Researcher: Which surface does this antibody Fv cover on its target, a DUF433 domain-containing protein from Cyanophyceae?

The target: MTHQELETQLLALTPTEKAEAIQILTQTLNQGSYRITKTPGVCGSEACIANTRIPIWLLVESRRLGITEAQLLNDYPHISAADLVNAWAYANAHPEEIAAAIDKNEAA

The starting Fv: VH: QVQLVQSGAEVKKPGASVKVSCKASGYTFTSYYMHWVRQAPGQGLEWMGYIIPKYGRTKYNEKFKGKATMTSDTSASTAYMELSSLRSDDTAVYYCARASPLTFALDYWGQGTTVTVSS VL: DIVMTQSPSTLSASVGDRVTITCKASQSSDYFLAWYQQKPGKAPKLLISDTTILRSGVPSRFSGSGSGTEFTLTISSLQPDDFATYFCQQANYRGSTFGQGTKLEIK

Modeller: It covers helices and loops where hydrophobic W57, L58, L65 and L72 lie alongside charged R53, D75 and E106. Every structure here, like every gain, loss or tie, is a computed estimate rather than a measurement. Binder residues carry HC or LC for heavy or light chain; unprefixed residues are the target's. Numbering is sequential along each chain.

Researcher: LC T51 has no stable contact. Is LC T51→D tolerated without loss of predicted affinity?

Modeller: Yes, with predicted affinity about unchanged, so the start remains the running best. The aspartate forms a salt bridge with R53, which LC F32 also meets, but HC L102 leaves D75, perhaps offsetting that.

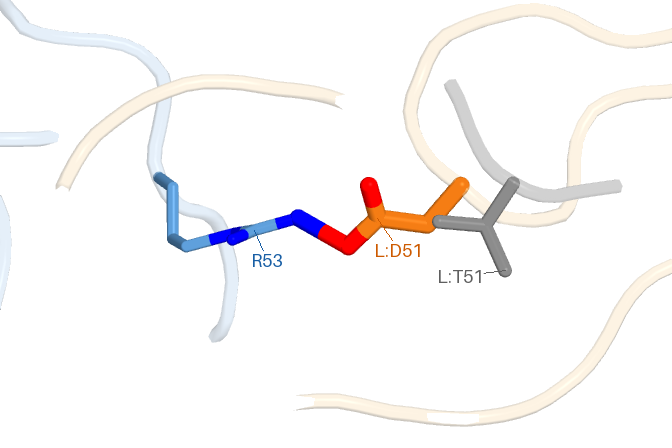
LC T51→D is shown near R53, with the old side chain gray, the new orange and target residues blue. Only one of the repeated predictions is pictured each time, with dashes for its possible hydrogen bonds; only those that persist from model to model count as bonds in the text.

Researcher: HC Y32 rests against I67. Is modelled binding impaired by HC Y32→H?

Modeller: Yes, it is predicted to suffer. No reliable bound arrangement emerges; possibly the smaller, more polar ring covers I67 less well.

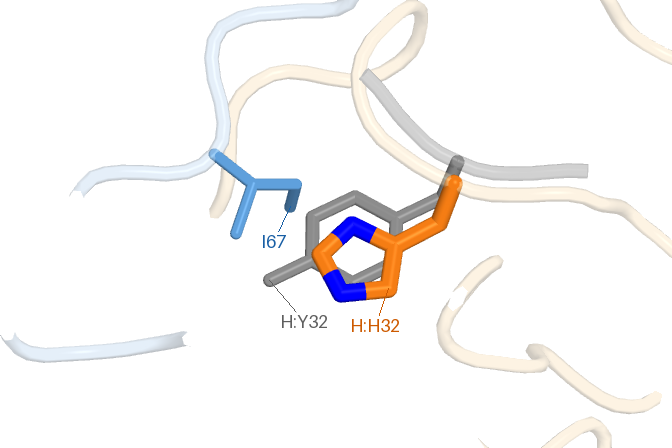
HC Y32→H is shown with I67.

Researcher: HC L102 touches L59, S62, L72, D75 and Y76, and LC I53 touches P77. Briefly: HC L102→N + LC I53→N and binding?

Modeller: A predicted improvement, and the new running best. HC N102 hydrogen-bonds to S62 and D75 and keeps its backbone bond to Y76. LC N53 stays against P77 and bonds to the N74 backbone. Either amide may help by satisfying polar neighbours.

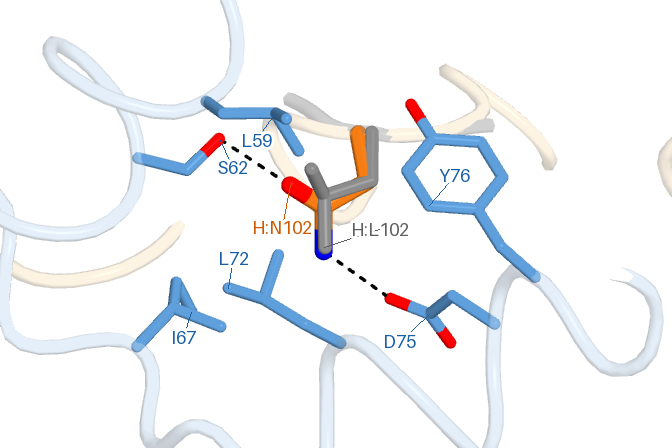
HC L102→N is shown among L59, S62, I67, L72, D75 and Y76.

Researcher: LC F32 lies against L58 and Y76. If the binder carried LC F32→H, would modelled binding get stronger?

Modeller: No, it would be expected to weaken. The placement is uncertain, but these hydrophobic neighbours probably prefer a nonpolar ring.

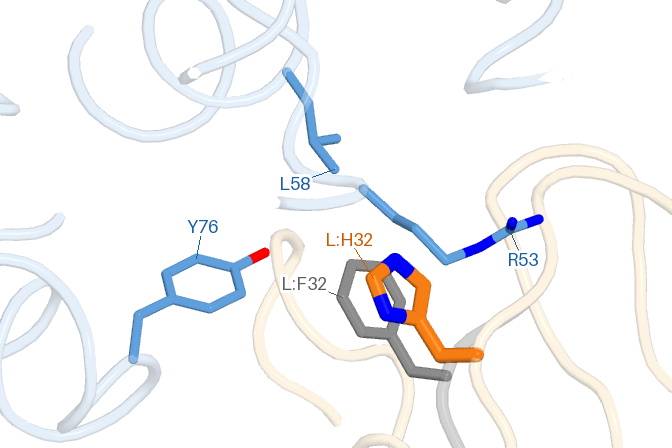
LC F32→H is shown with R53, L58 and Y76.

Researcher: HC S31 bonds to the L65 backbone, HC I52 grazes L65, LC S29 grazes R53, and LC N53 meets N74 and P77. Does predicted affinity survive HC S31→L + HC I52→W + LC S29→W + LC N53→I?

Modeller: No, predicted affinity falls sharply, with no dependable structure to inspect. Two hydrogen-bonding side chains go and two bulky rings arrive, so lost bonds and crowding are both plausible.

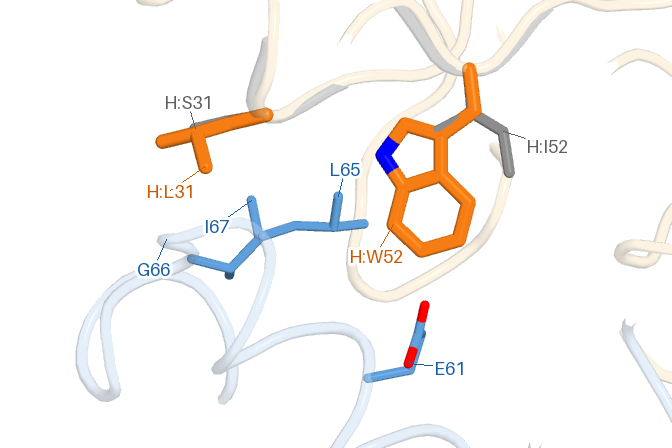
HC S31→L + HC I52→W are overlaid on the earlier design's pose near E61, L65, G66 and I67.

Researcher: HC R57 forms a salt bridge with E106, and HC N102 bonds to S62, D75 and Y76. Is computed binding impaired by HC R57→K + HC N102→L?

Modeller: Yes, severely in the prediction, and the new contacts are unresolved. Lysine may not reproduce arginine's reach and bonding geometry, but this step cannot separate the two replacements.

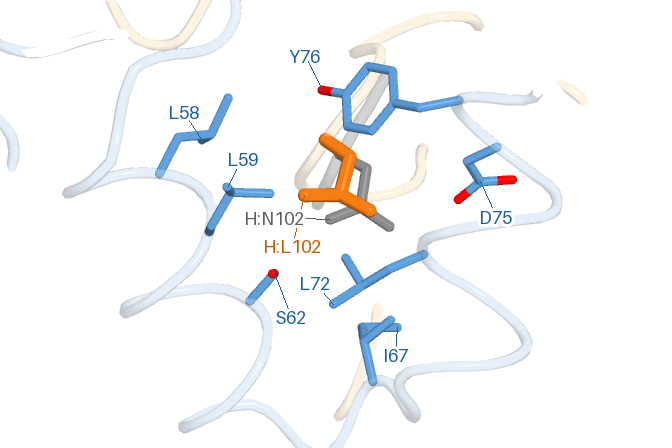
HC N102→L is shown among L58, L59, S62, I67, L72, D75 and Y76.

Researcher: LC N53 bonds to the N74 backbone, while LC Y93 lies against W57 and bonds to N105. What does LC N53→Q + LC Y93→F do?

Modeller: It impairs predicted binding. Packing against P77, W57 and N105 persists, but both hydrogen bonds disappear, probably because glutamine is too long and phenylalanine lacks the hydroxyl.

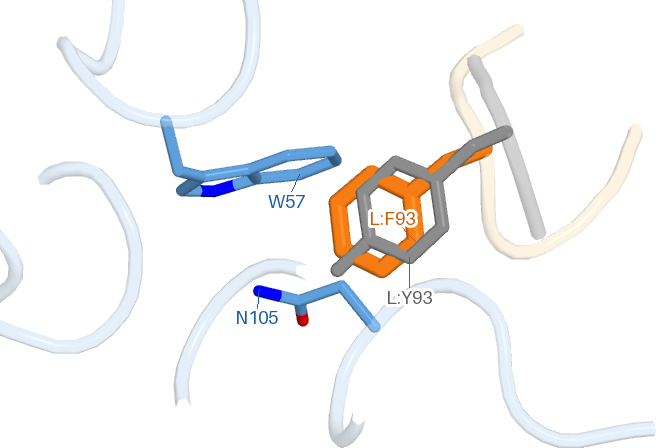
LC Y93→F is shown with W57 and N105.

Researcher: HC Y55 covers L65, and LC F32 meets L58 and Y76. Would HC Y55→N + LC F32→P strengthen modelled binding?

Modeller: No, it would be expected to weaken greatly. The complex cannot be placed reliably. Losing two aromatic rings probably costs hydrophobic contact, and proline may distort its loop.

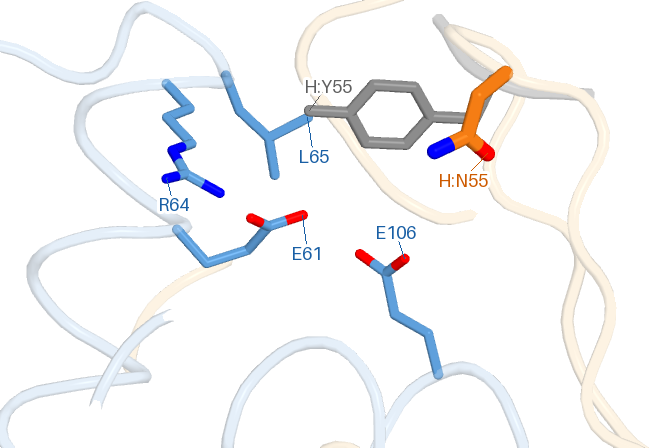
HC Y55→N is shown with E61, R64, L65 and E106.

Researcher: HC T103 sits against D75 and Y76, and LC F32 against L58 and Y76. Is HC T103→N + LC F32→M tolerated?

Modeller: No, much predicted affinity is lost, and no trustworthy contacts emerge. Histidine, proline and methionine at LC 32 all accompany losses, suggesting that the phenyl ring matters, though only histidine appears alone.

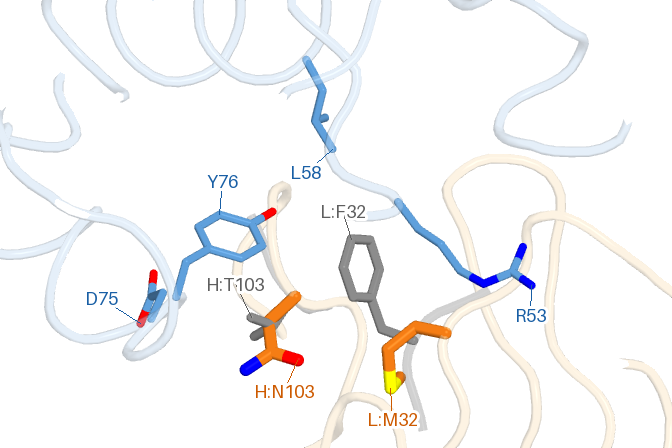
HC T103→N + LC F32→M are shown with R53, L58, D75 and Y76.

Researcher: LC S29 only brushes R53, and LC Y93 meets W57 and N105. Is modelled binding impaired by LC S29→G + LC Y93→H?

Modeller: Not at all; it is predicted to be greatly enhanced, and both replacements join the running best. The LC G29 backbone bonds to R53, while LC H93 preserves tyrosine's packing and its N105 bond. Glycine's flexibility may let the loop approach R53, though either replacement could be responsible.

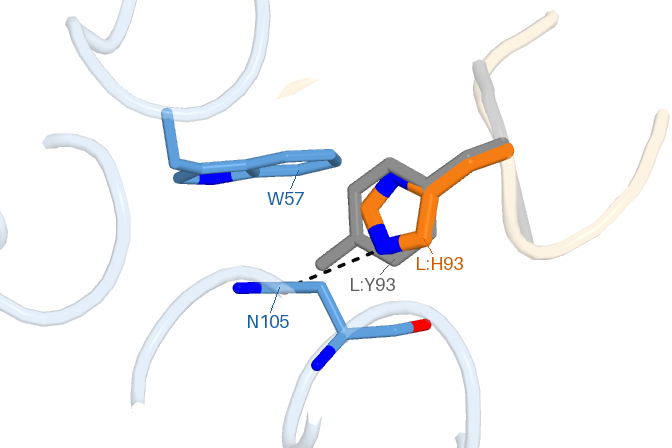
LC Y93→H is shown with W57 and N105.

Researcher: HC S100 bonds to D75, and HC N102 to S62, D75 and Y76. LC Y31 now lacks a stable contact, and LC H93 meets W57 and N105. Briefly: HC S100→L + HC N102→L + LC Y31→G + LC H93→Y and binding?

Modeller: A predicted improvement, so all four carry forward. HC L100 lies against D75. HC L102 nestles among I54, L58, L59 and L72, its backbone bonding to D75. LC G31 skims R53, and LC Y93 meets P55 and W57. Among other shifts, HC Y32 gains a bond to Q71 and LC F32 leaves L58. Hydrophobic burial may repay the lost side-chain bonds. Leaving HC L102 and returning to it both accompany gains, so its value may depend on its neighbours.

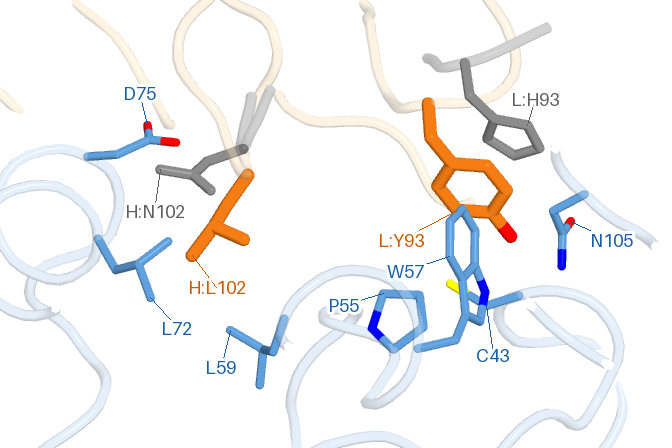
HC N102→L + LC H93→Y are shown with C43, P55, W57, L59, L72, D75 and N105.

Researcher: HC R57 holds E106 by a salt bridge and a bond to its backbone, and HC L100 touches D75. Would HC R57→I + HC L100→Y make computed binding stronger?

Modeller: No, it is predicted to be far weaker. HC I57 merely touches E106. HC Y100 bonds to D75 and meets Y76, but HC P101 leaves L72 and D75. The lost charge pair or shifted loop may outweigh the new hydrogen bonds here and elsewhere.

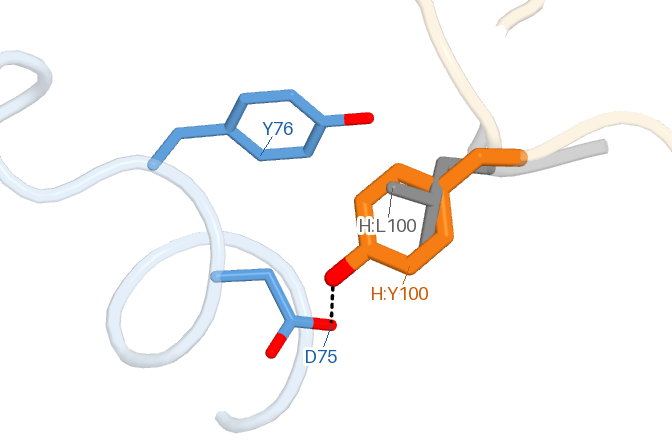
HC L100→Y is shown with D75 and Y76.

Researcher: HC Y33 leans on L65. Is HC Y33→R tolerated without loss of predicted affinity?

Modeller: Yes, and predicted affinity even improves, making this the running best. HC R33 forms a salt bridge with E106. HC R57 gains one with D103, HC I52 reaches E106, and HC K59 bonds to the N105 backbone, though LC D30 leaves V42. Added positive charge probably suits this acidic patch.

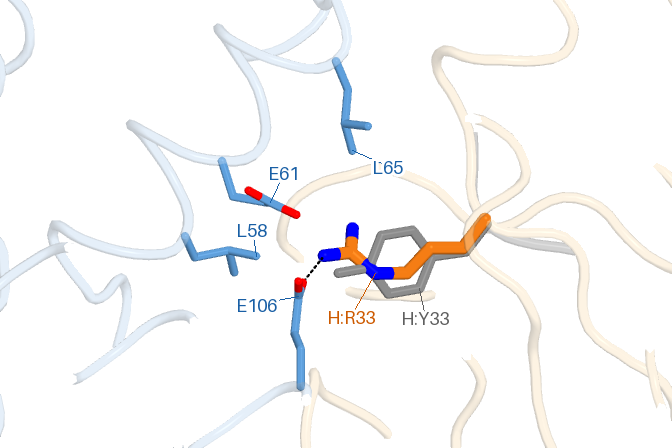
HC Y33→R is shown with L58, E61, L65 and E106.

Researcher: HC S31 bonds to the L65 backbone, and LC Y93 spans C43, P55, W57 and N105. Does HC S31→L + LC Y93→V impair modelled binding?

Modeller: Yes, the prediction is weaker binding. HC L31 touches G66 without serine's bond, and LC V93 reaches only W57. The HC R57 bridge to D103 also goes. Leucine lacks the hydroxyl, and valine seems too small for this patch.

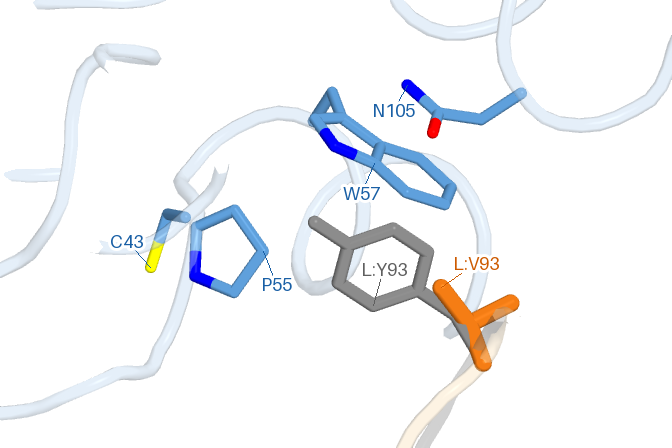
LC Y93→V is shown with C43, P55, W57 and N105.

Researcher: HC L100 touches D75, while HC T103 bonds to D75 through backbone and side chain and touches Y76. What does HC L100→N + HC T103→K do?

Modeller: It greatly impairs predicted binding. HC N100 only grazes Y76, and HC K103 lies along Y76 and bonds to H78. HC 100 through 103 all lose contacts with D75, which is the likely cost.

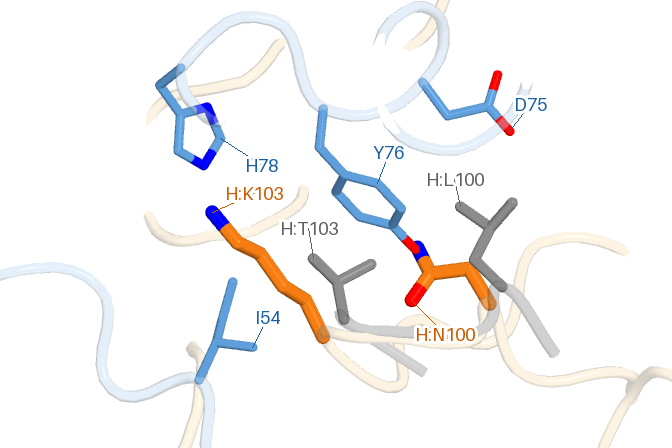
HC L100→N + HC T103→K are shown with I54, D75, Y76 and H78.

Researcher: HC Y32 touches I67 and bonds to Q71, and HC R33 pairs with E106. With HC Y32→L + HC R33→M, would modelled binding get stronger?

Modeller: No, it would be expected to weaken sharply. HC L32 keeps I67 but loses Q71, HC M33 finds no lasting partner, and HC R57 loses D103. Nonpolar side chains apparently cannot stand in for these polar links.

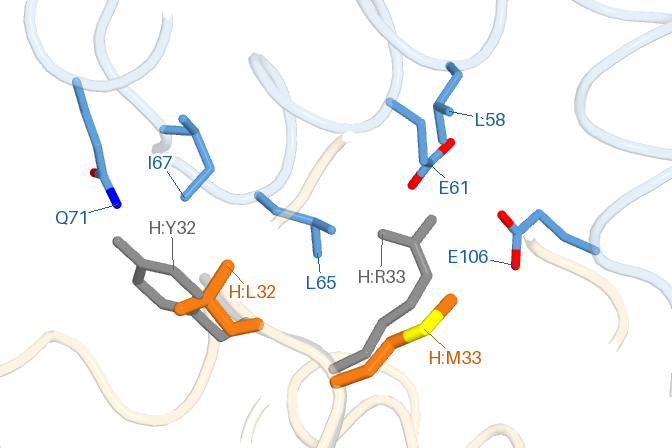
HC Y32→L + HC R33→M are shown with L58, E61, L65, I67, Q71 and E106.

Researcher: Which design comes out best overall?

Modeller: The one completed by HC Y33→R, which also carries HC S100→L + LC S29→G + LC Y31→G + LC I53→N. It is predicted to bind far better than the start, with a confidently modelled interface.

Its sequence: VH: QVQLVQSGAEVKKPGASVKVSCKASGYTFTSYRMHWVRQAPGQGLEWMGYIIPKYGRTKYNEKFKGKATMTSDTSASTAYMELSSLRSDDTAVYYCARALPLTFALDYWGQGTTVTVSS VL: DIVMTQSPSTLSASVGDRVTITCKASQSGDGFLAWYQQKPGKAPKLLISDTTNLRSGVPSRFSGSGSGTEFTLTISSLQPDDFATYFCQQANYRGSTFGQGTKLEIK

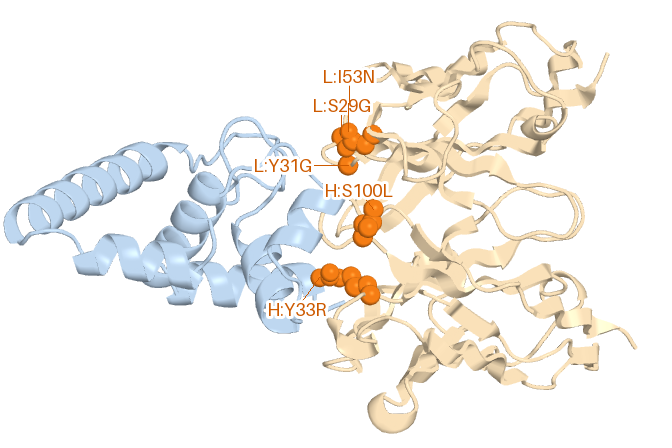
The whole final complex shows the target pale blue, the binder pale orange and side chains that differ from the start as orange spheres.

Researcher: What does this target want from a binder?

Modeller: The predictions favor a largely hydrophobic third heavy-chain loop that also holds D75. HC L100 and HC P101 flank D75, HC T103 bonds to it, HC L102 fills the patch around L59 and L72, and HC F104 covers L58. Asparagine also serves at HC 102 in some settings.

They favor arginines at HC 33 and HC 57 facing the acidic D103 and E106 patch. Around L65, I67 and Q71, they favor the hydroxyls of HC S31 and HC Y32, with HC Y55 adding aromatic cover. On the light chain, they favor phenylalanine at LC 32 and a hydrogen-bonding ring, tyrosine or histidine, at LC 93 against W57. Glycines at LC 29 and LC 31 and asparagine at LC 53 accompany gains, though only in combinations.

They disfavor shrinking the rings at HC 32 and LC 32, and combinations that remove those arginines or draw the loop away from D75. A new salt bridge alone, like that from LC 51 to R53, need not improve predicted binding.